Side-chain swaps in a minibinder for acyl carrier protein

The target is acyl carrier protein from Bacillales: MTQTHVLTPNFESFASAVAERLNLDAEKIQPDAFWVRDVGVSSVDIVKVVMLIRQKFGVKVPTTAAGKIKTVQDAFQLLEGAFA

The starting minibinder has 73 residues: MEDDLDGVIIKLILEIFDEIEKYFPGFDDVFEAIEKALVKVAKKAKKKGKKAKKIKKALKKLKKKILKKIKKA

Co-folded model of the target and the binder:
Amino acid sequence: MTQTHVLTPNFESFASAVAERLNLDAEKIQPDAFWVRDVGVSSVDIVKVVMLIRQKFGVKVPTTAAGKIKTVQDAFQLLEGAFA
Amino acid sequence: MEDDLDGVIIKLILEIFDEIEKYFPGFDDVFEAIEKALVKVAKKAKKKGKKAKKIKKALKKLKKKILKKIKKA
Repeated sequence: MTQTHVLTPNFESFASAVAERLNLDAEKIQPDAFWVRDVGVSSVDIVKVVMLIRQKFGVKVPTTAAGKIKTVQDAFQLLEGAFA
Repeated sequence: MEDDLDGVIIKLILEIFDEIEKYFPGFDDVFEAIEKALVKVAKKAKKKGKKAKKIKKALKKLKKKILKKIKKA
């Protein structure tokens, strides 16, 4: 599997982990989806996404950046950017 | 603004975690339990229609209880 690099998580692994943490269908976790509007979670549930990124993927998302997350891609870019 | 309420709550919860982490660096199981408690309090208060001020107060109360237990250990 070409994605065995621990340093570069893929979107599918991220989406699966989020779906599990939030008890959602992974198909709802689309890059362009807004967390509240489209995925249908509470905005407070974004904390769970941030904690997932910190704990499971080992990326310390800054608190200021966490407050700016609106879409799934916003969260994934914070994770991806840490591995650039 | 009232529309920034959710961002403020998220920031406050994460700031609480940063403070708790000073006492338990690297204990992921402890952080997950605390995350669940903080998120549950915030979601419950929002579901009841509580405003930002009351939600902040509830989260700060929970923060104090957690820190008191940590310092006691």

Every structure and every effect of a swap described here is inferred from computer predictions, not measured.

The first variant swaps the binder's Ile9 to Lys, Leu14 to Val, Phe31 to Trp and Glu35 to Tyr. On the target, Ile9 touches Val44, Leu14 rests against Val50, Met51 and Thr63, Phe31 grazes Gln55, and Glu35 pairs with Arg21 while touching Lys48 and Met51. With these swaps, the binder's predicted hold loosens sharply. No reliable bound structure emerges, perhaps because hydrophobic packing and a salt bridge are disturbed together. The starting design remains the incumbent, the best so far.

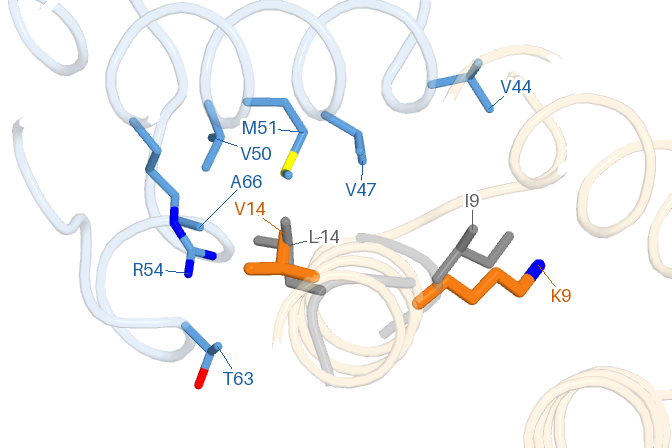
Leu14 to Val and Ile9 to Lys, with old side chains gray, new ones orange, and target residues including Val44, Val50 and Met51 blue. In every panel, a dashed line is a polar contact in that particular model; the text goes by what most predictions agree on, which may be fewer bonds.

Next come Ile9 to Tyr, Ile10 to Trp, Leu14 to Asn and Lys43 to His. Like Ile9 and Leu14, Ile10 sits on the binder's first helix, meeting target Ile46, Val47 and Ala66. Lys43, on the second helix, pairs with target Asp45. The set weakens predicted binding and leaves the binder's placement uncertain. Bulky rings and a polar Asn may suit this hydrophobic surface poorly.

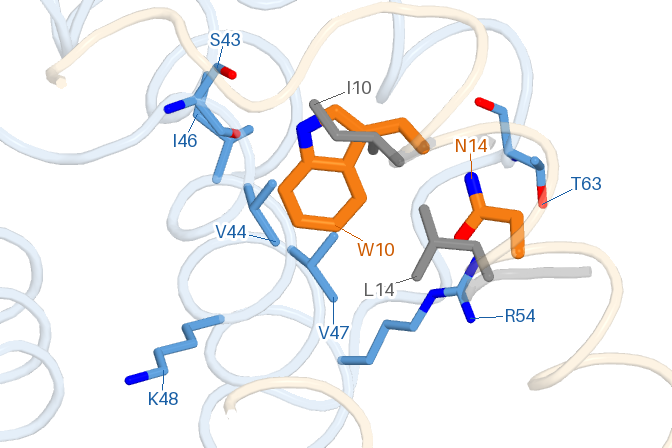
Ile10 to Trp and Leu14 to Asn, overlaid on the incumbent's pose near target Ile46, Val47 and Thr63.

Ile9 to Thr, on its own, alters a contact with target Val44. The predicted change in binding is a decrease. The model cannot place this variant confidently, but the smaller, more polar Thr is plausibly a poorer partner for valine.

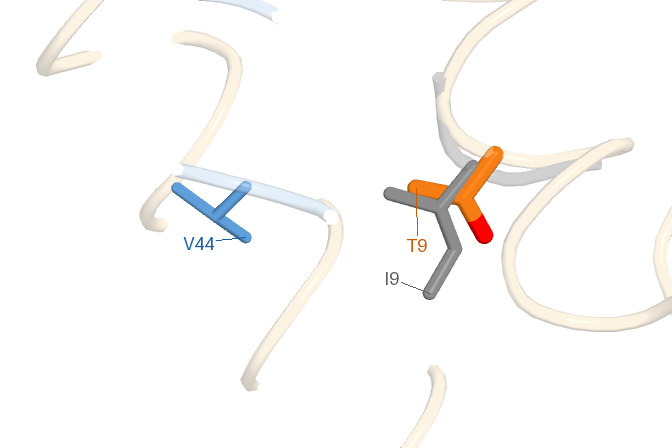
Ile9 to Thr beside target Val44.

Glu32 to Lys reverses a charge that only brushes target Arg21 and Gln55. With Lys in place, the binder's grip is expected to stay about the same, so the incumbent stands. Lys32 still skims Arg21, probably too loosely for its charge to matter much.

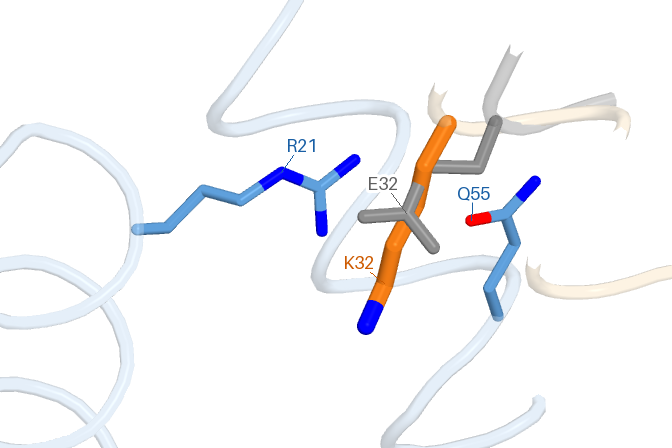
Glu32 to Lys near target Arg21 and Gln55.

Val39 to Ala trims a second-helix residue lying against target Val44, Val47 and Lys48. The swap leaves predicted binding essentially unchanged and is not kept. Ala39 reaches only Val44, and three salt bridges disappear elsewhere, but binder Ile10 and Leu14 gain packing that may compensate.

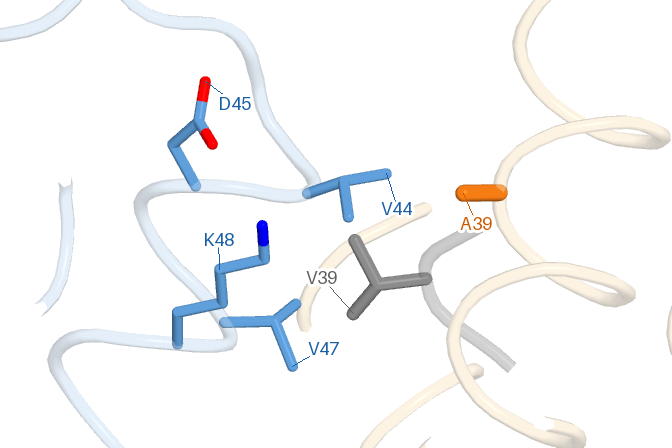
Val39 to Ala among target Val44, Val47 and Lys48.

Lys46 to Tyr replaces a side chain that hydrogen-bonds to target Ser43. The computed change in binding is negligible, and Lys stays. Tyr46 leans on target Val44 instead, apparently an even trade of a hydrogen bond for packing.

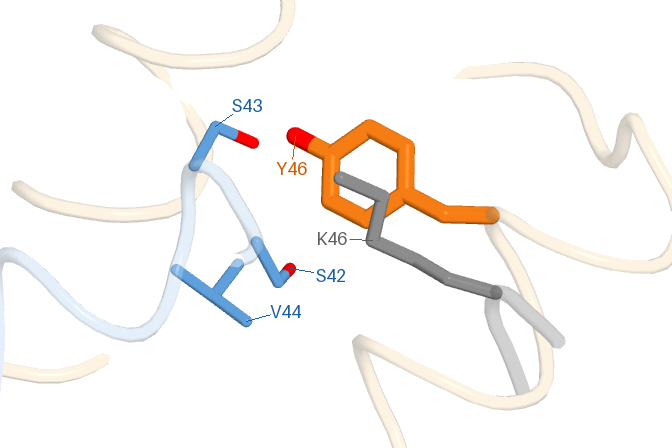
Lys46 to Tyr near target Ser42, Ser43 and Val44.

Ala73 to Gln changes the binder's last residue, which has no lasting contact with the target. With Gln present, the modelled hold stays much as it was, and the incumbent is retained. Gln73 finds no partner either, which likely explains the indifference.

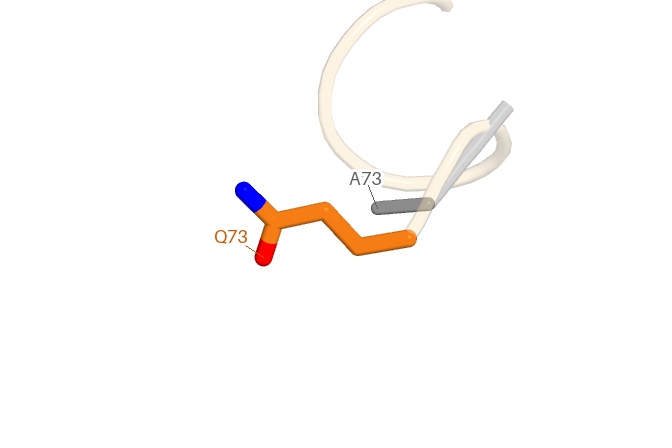
Ala73 to Gln, with no target residue close enough to draw.

Another variant combines Lys11 to Asp, Glu15 to Asp, Phe31 to Val and Val39 to Ala. Lys11 rests on target Thr63, which Glu15 grazes, while Phe31 skims target Gln55 and Val39 covers target Val44, Val47 and Lys48. The combination weakens predicted binding, with no dependable pose. Since Ala39 is tolerated alone, the other swaps probably contribute, perhaps because Asp is a poor helix former.

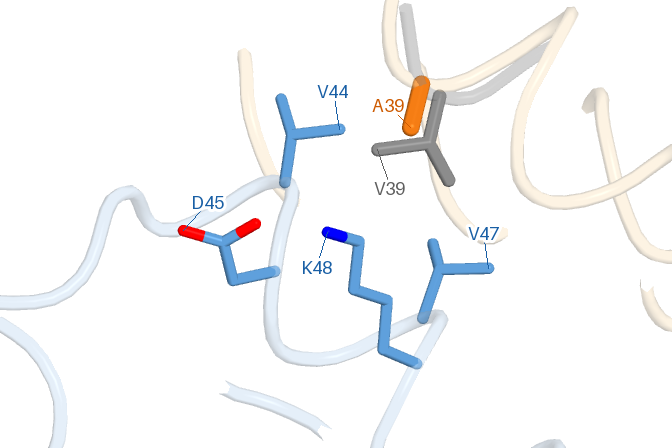
Val39 to Ala, overlaid on the incumbent's pose near target Val44, Val47 and Lys48.

Lys11 to Trp, Glu32 to Gln, Glu35 to Gln and Lys43 to Asp alter the contact with target Thr63 and the salt bridges to target Arg21 and Asp45. The expected effect on binding is a decrease. The bound arrangement is uncertain, though neutralizing one bridge and turning the other into a pair of like charges could account for the loss.

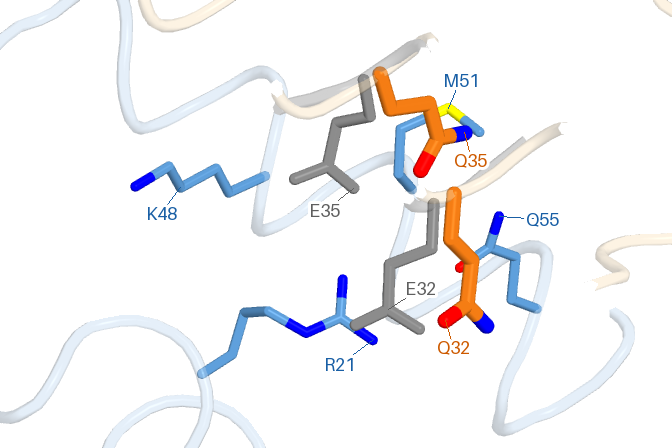
Glu35 to Gln and Glu32 to Gln, overlaid on the incumbent's pose near target Arg21, Lys48, Met51 and Gln55.

The next set is Ile9 to Gln, Glu15 to Ile, Phe17 to Trp and Glu32 to Phe. Ile9 and Phe17 touch target Val44 and Met51, respectively, while both glutamates make only glancing contact. Given these swaps, the binder's hold is predicted to loosen. Without a trustworthy pose the cause is unclear, although a polar residue at position 9 echoes the Thr result.

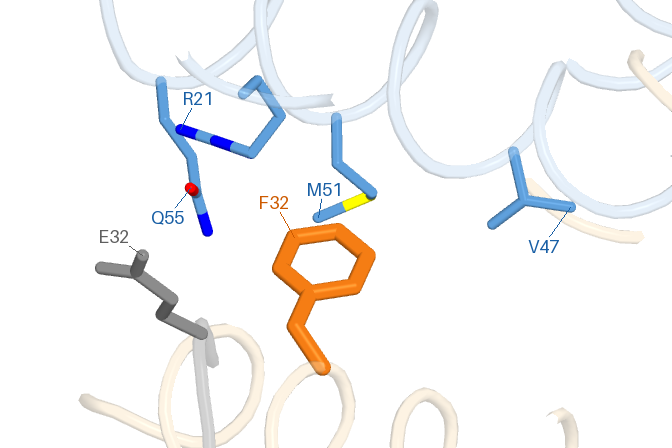
Glu32 to Phe, overlaid on the incumbent's pose near target Arg21, Met51 and Gln55.

Gly7 to Arg, Ile13 to Leu, Leu14 to Phe and Glu15 to Ala all fall on the first helix. Gly7 and Glu15 skim target Gly67 and Thr63, Ile13 touches target Val47, and Leu14 meets target Val50, Met51 and Thr63. These swaps leave computed binding about level and are not adopted. Phe14 gains target Val47 and Ala66 but gives up Met51, while Leu13 makes only faint contact. Gains and losses may cancel.

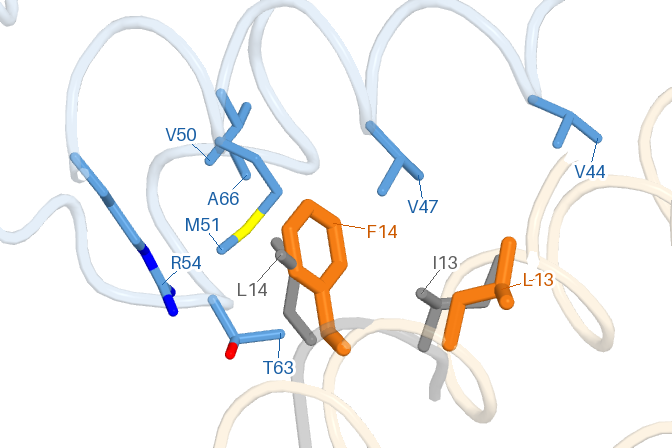
Leu14 to Phe and Ile13 to Leu near target Val47, Val50, Thr63 and Ala66.

Asp18 to Ser, Phe31 to Tyr, Glu32 to Ala and Lys43 to Leu come next. Asp18 forms salt bridges with target Arg54 and Lys60, as Lys43 does with target Asp45, and the other two are peripheral. The predicted result is a drop in binding. No clear pose is found, but neither Ser nor Leu can make a salt bridge, which is a plausible cause.

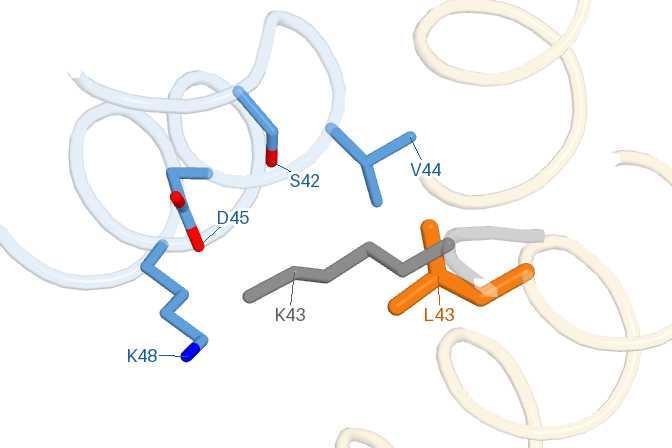
Lys43 to Leu near target Ser42, Val44, Asp45 and Lys48.

Phe17 to Leu changes a first-helix residue that presses on target Met51. Provided Leu is present, the binder's hold is predicted to tighten, and this variant becomes the incumbent. Leu17 keeps the Met51 contact, and binder Glu15 now settles against target Thr63. A smaller hydrophobic side chain may let the helix seat more comfortably.

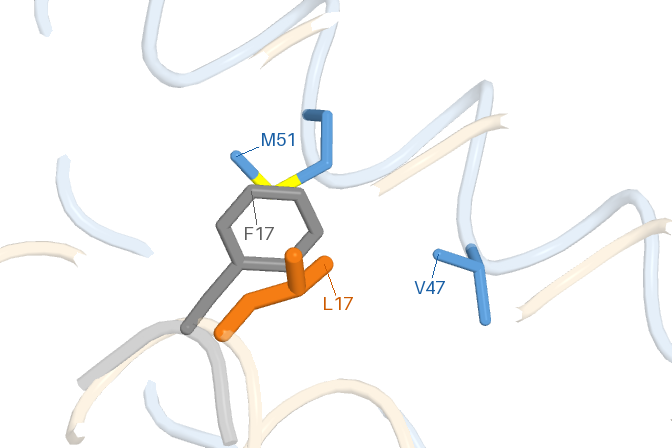
Phe17 to Leu beside target Val47 and Met51.

On that background, Glu35 to Asp shortens a side chain that pairs with target Arg21 and lies against target Met51. The swap weakens modelled binding. Asp35 loses the salt bridge and merely brushes target Val47 and Met51. The charge is the same, so reach seems to be what matters.

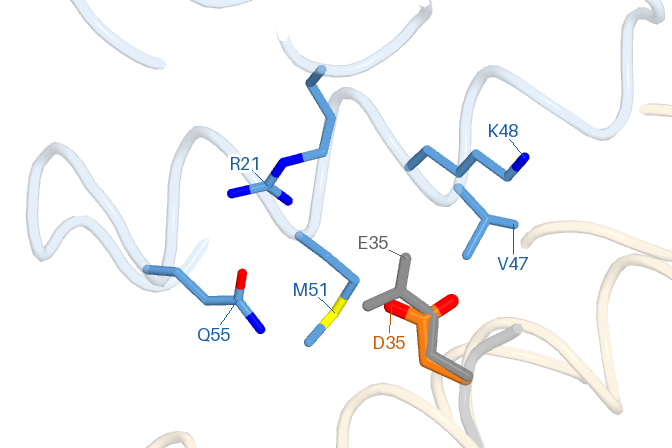
Glu35 to Asp near target Arg21, Val47 and Met51.

Another variant swaps Ile10, Glu15, Asp18 and Lys43 each to Tyr. Ile10 touches target Ile46, Val47 and Ala66, Glu15 meets target Thr63, and the other two supply salt bridges to target Arg54, Lys60 and Asp45. The computed change in binding is a decrease. Tyr10 and Tyr18 both pack and hydrogen-bond to the target backbone, at Ala66 and Val61 respectively, while Tyr15 and Tyr43 hardly engage. The new contacts apparently fail to repay the lost charge pairs.

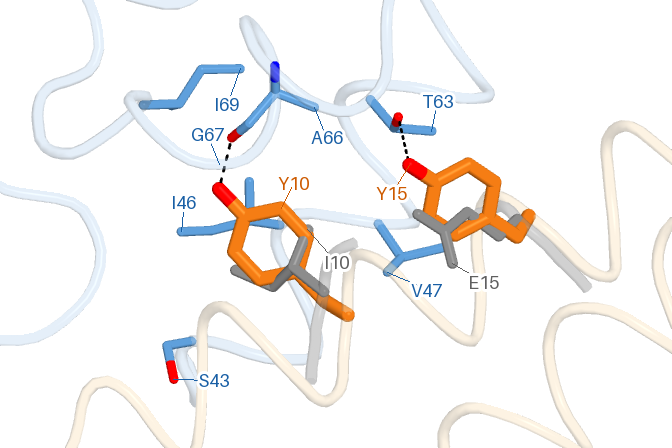
Ile10 to Tyr and Glu15 to Tyr near target Val47, Thr63, Ala66 and Gly67.

Met1 to Ser, Lys11 to Ile, Glu15 to Asn and Lys36 to Asp arrive together. Met1 has no stable partner, Lys11 touches target Thr63 and Gly67, Glu15 also meets Thr63, and Lys36 grazes target Arg21. With all four present, the predicted grip tightens, giving a new incumbent. Asp36 forms salt bridges with target Arg21 and Lys48, Ile11 keeps its predecessor's partners, and Asn15 only skims Thr63. Turning a positive charge negative beside two basic residues is an attractive explanation, though no variant isolates it.

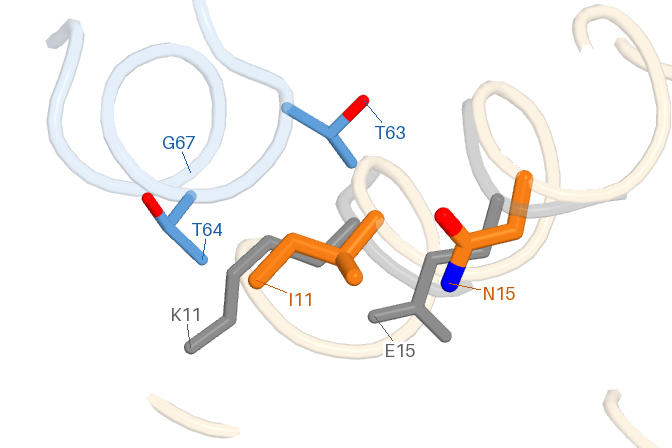
Lys11 to Ile and Glu15 to Asn near target Thr63, Thr64 and Gly67.

Glu2 to Pro and Glu32 to Phe follow. Glu2 makes no regular contact, and Glu32 just reaches target Arg21. The pair strengthens predicted binding and is carried forward. Phe32 lies against target Gln55, while binder Lys46 loses its hydrogen bond to target Ser43. The ring may add packing that Glu and Lys do not provide, but Pro2 could contribute indirectly despite having no steady contact.

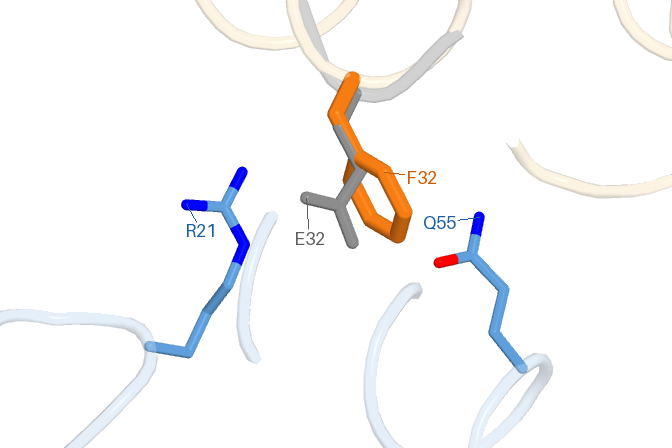
Glu32 to Phe near target Arg21 and Gln55.

Asp6 to Thr and Ile11 to Leu change a hydrogen-bond partner of target Ser43 and a residue resting on target Thr63 and Gly67. The predicted change in binding is a large decrease, and the binder can no longer be placed reliably. Losing the Asp6 hydrogen bond is a reasonable suspect, but Leu's different shape cannot be excluded.

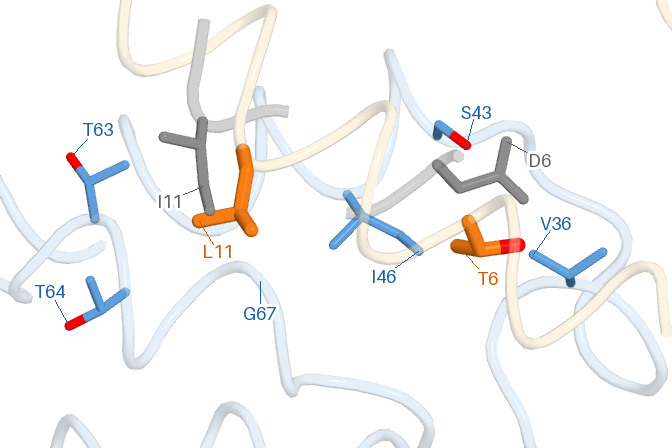
Ile11 to Leu and Asp6 to Thr near target Ser43, Thr63 and Gly67.

The best design overall carries Met1 to Ser, Glu2 to Pro, Lys11 to Ile, Glu15 to Asn, Phe17 to Leu, Glu32 to Phe and Lys36 to Asp. It is predicted to bind far better than the start, with a confidently modelled interface.

Its sequence is: SPDDLDGVIIILILNILDEIEKYFPGFDDVFFAIEDALVKVAKKAKKKGKKAKKIKKALKKLKKKILKKIKKA

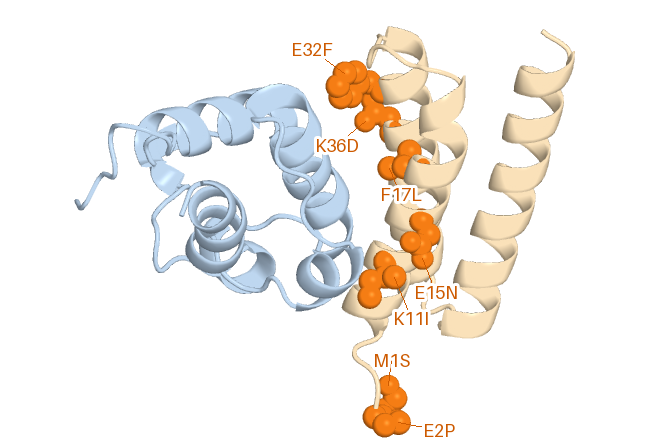
The whole final complex, with the target pale blue, the binder pale orange and side chains that differ from the start as orange spheres.

The predictions favor a hydrophobic center with matched charges around it. Binder Ile10, Ile13, Leu14, Leu17, Phe31, Val39 and Ala42 cover the target's Val44, Ile46, Val47, Val50 and Met51. Leu fares better than Phe at position 17, and Ala is tolerated at 39. Binder Ile11 against target Thr63 and Phe32 against target Gln55 add nonpolar contacts, though each arrives with other swaps.

Around that center, the favored binder offers Asp6 to target Ser43, Asp18 to target Arg54, a full-length Glu35 to target Arg21, Asp36 to target Arg21 and Lys48, and Lys43 to target Asp45. The predictions argue against shortening Glu35 or making Ile9 polar, even though Ile9 is not among the final design's main contacts. Less directly, they also discourage trading salt bridges for bulky rings and disturbing Asp6 and Ile11 together.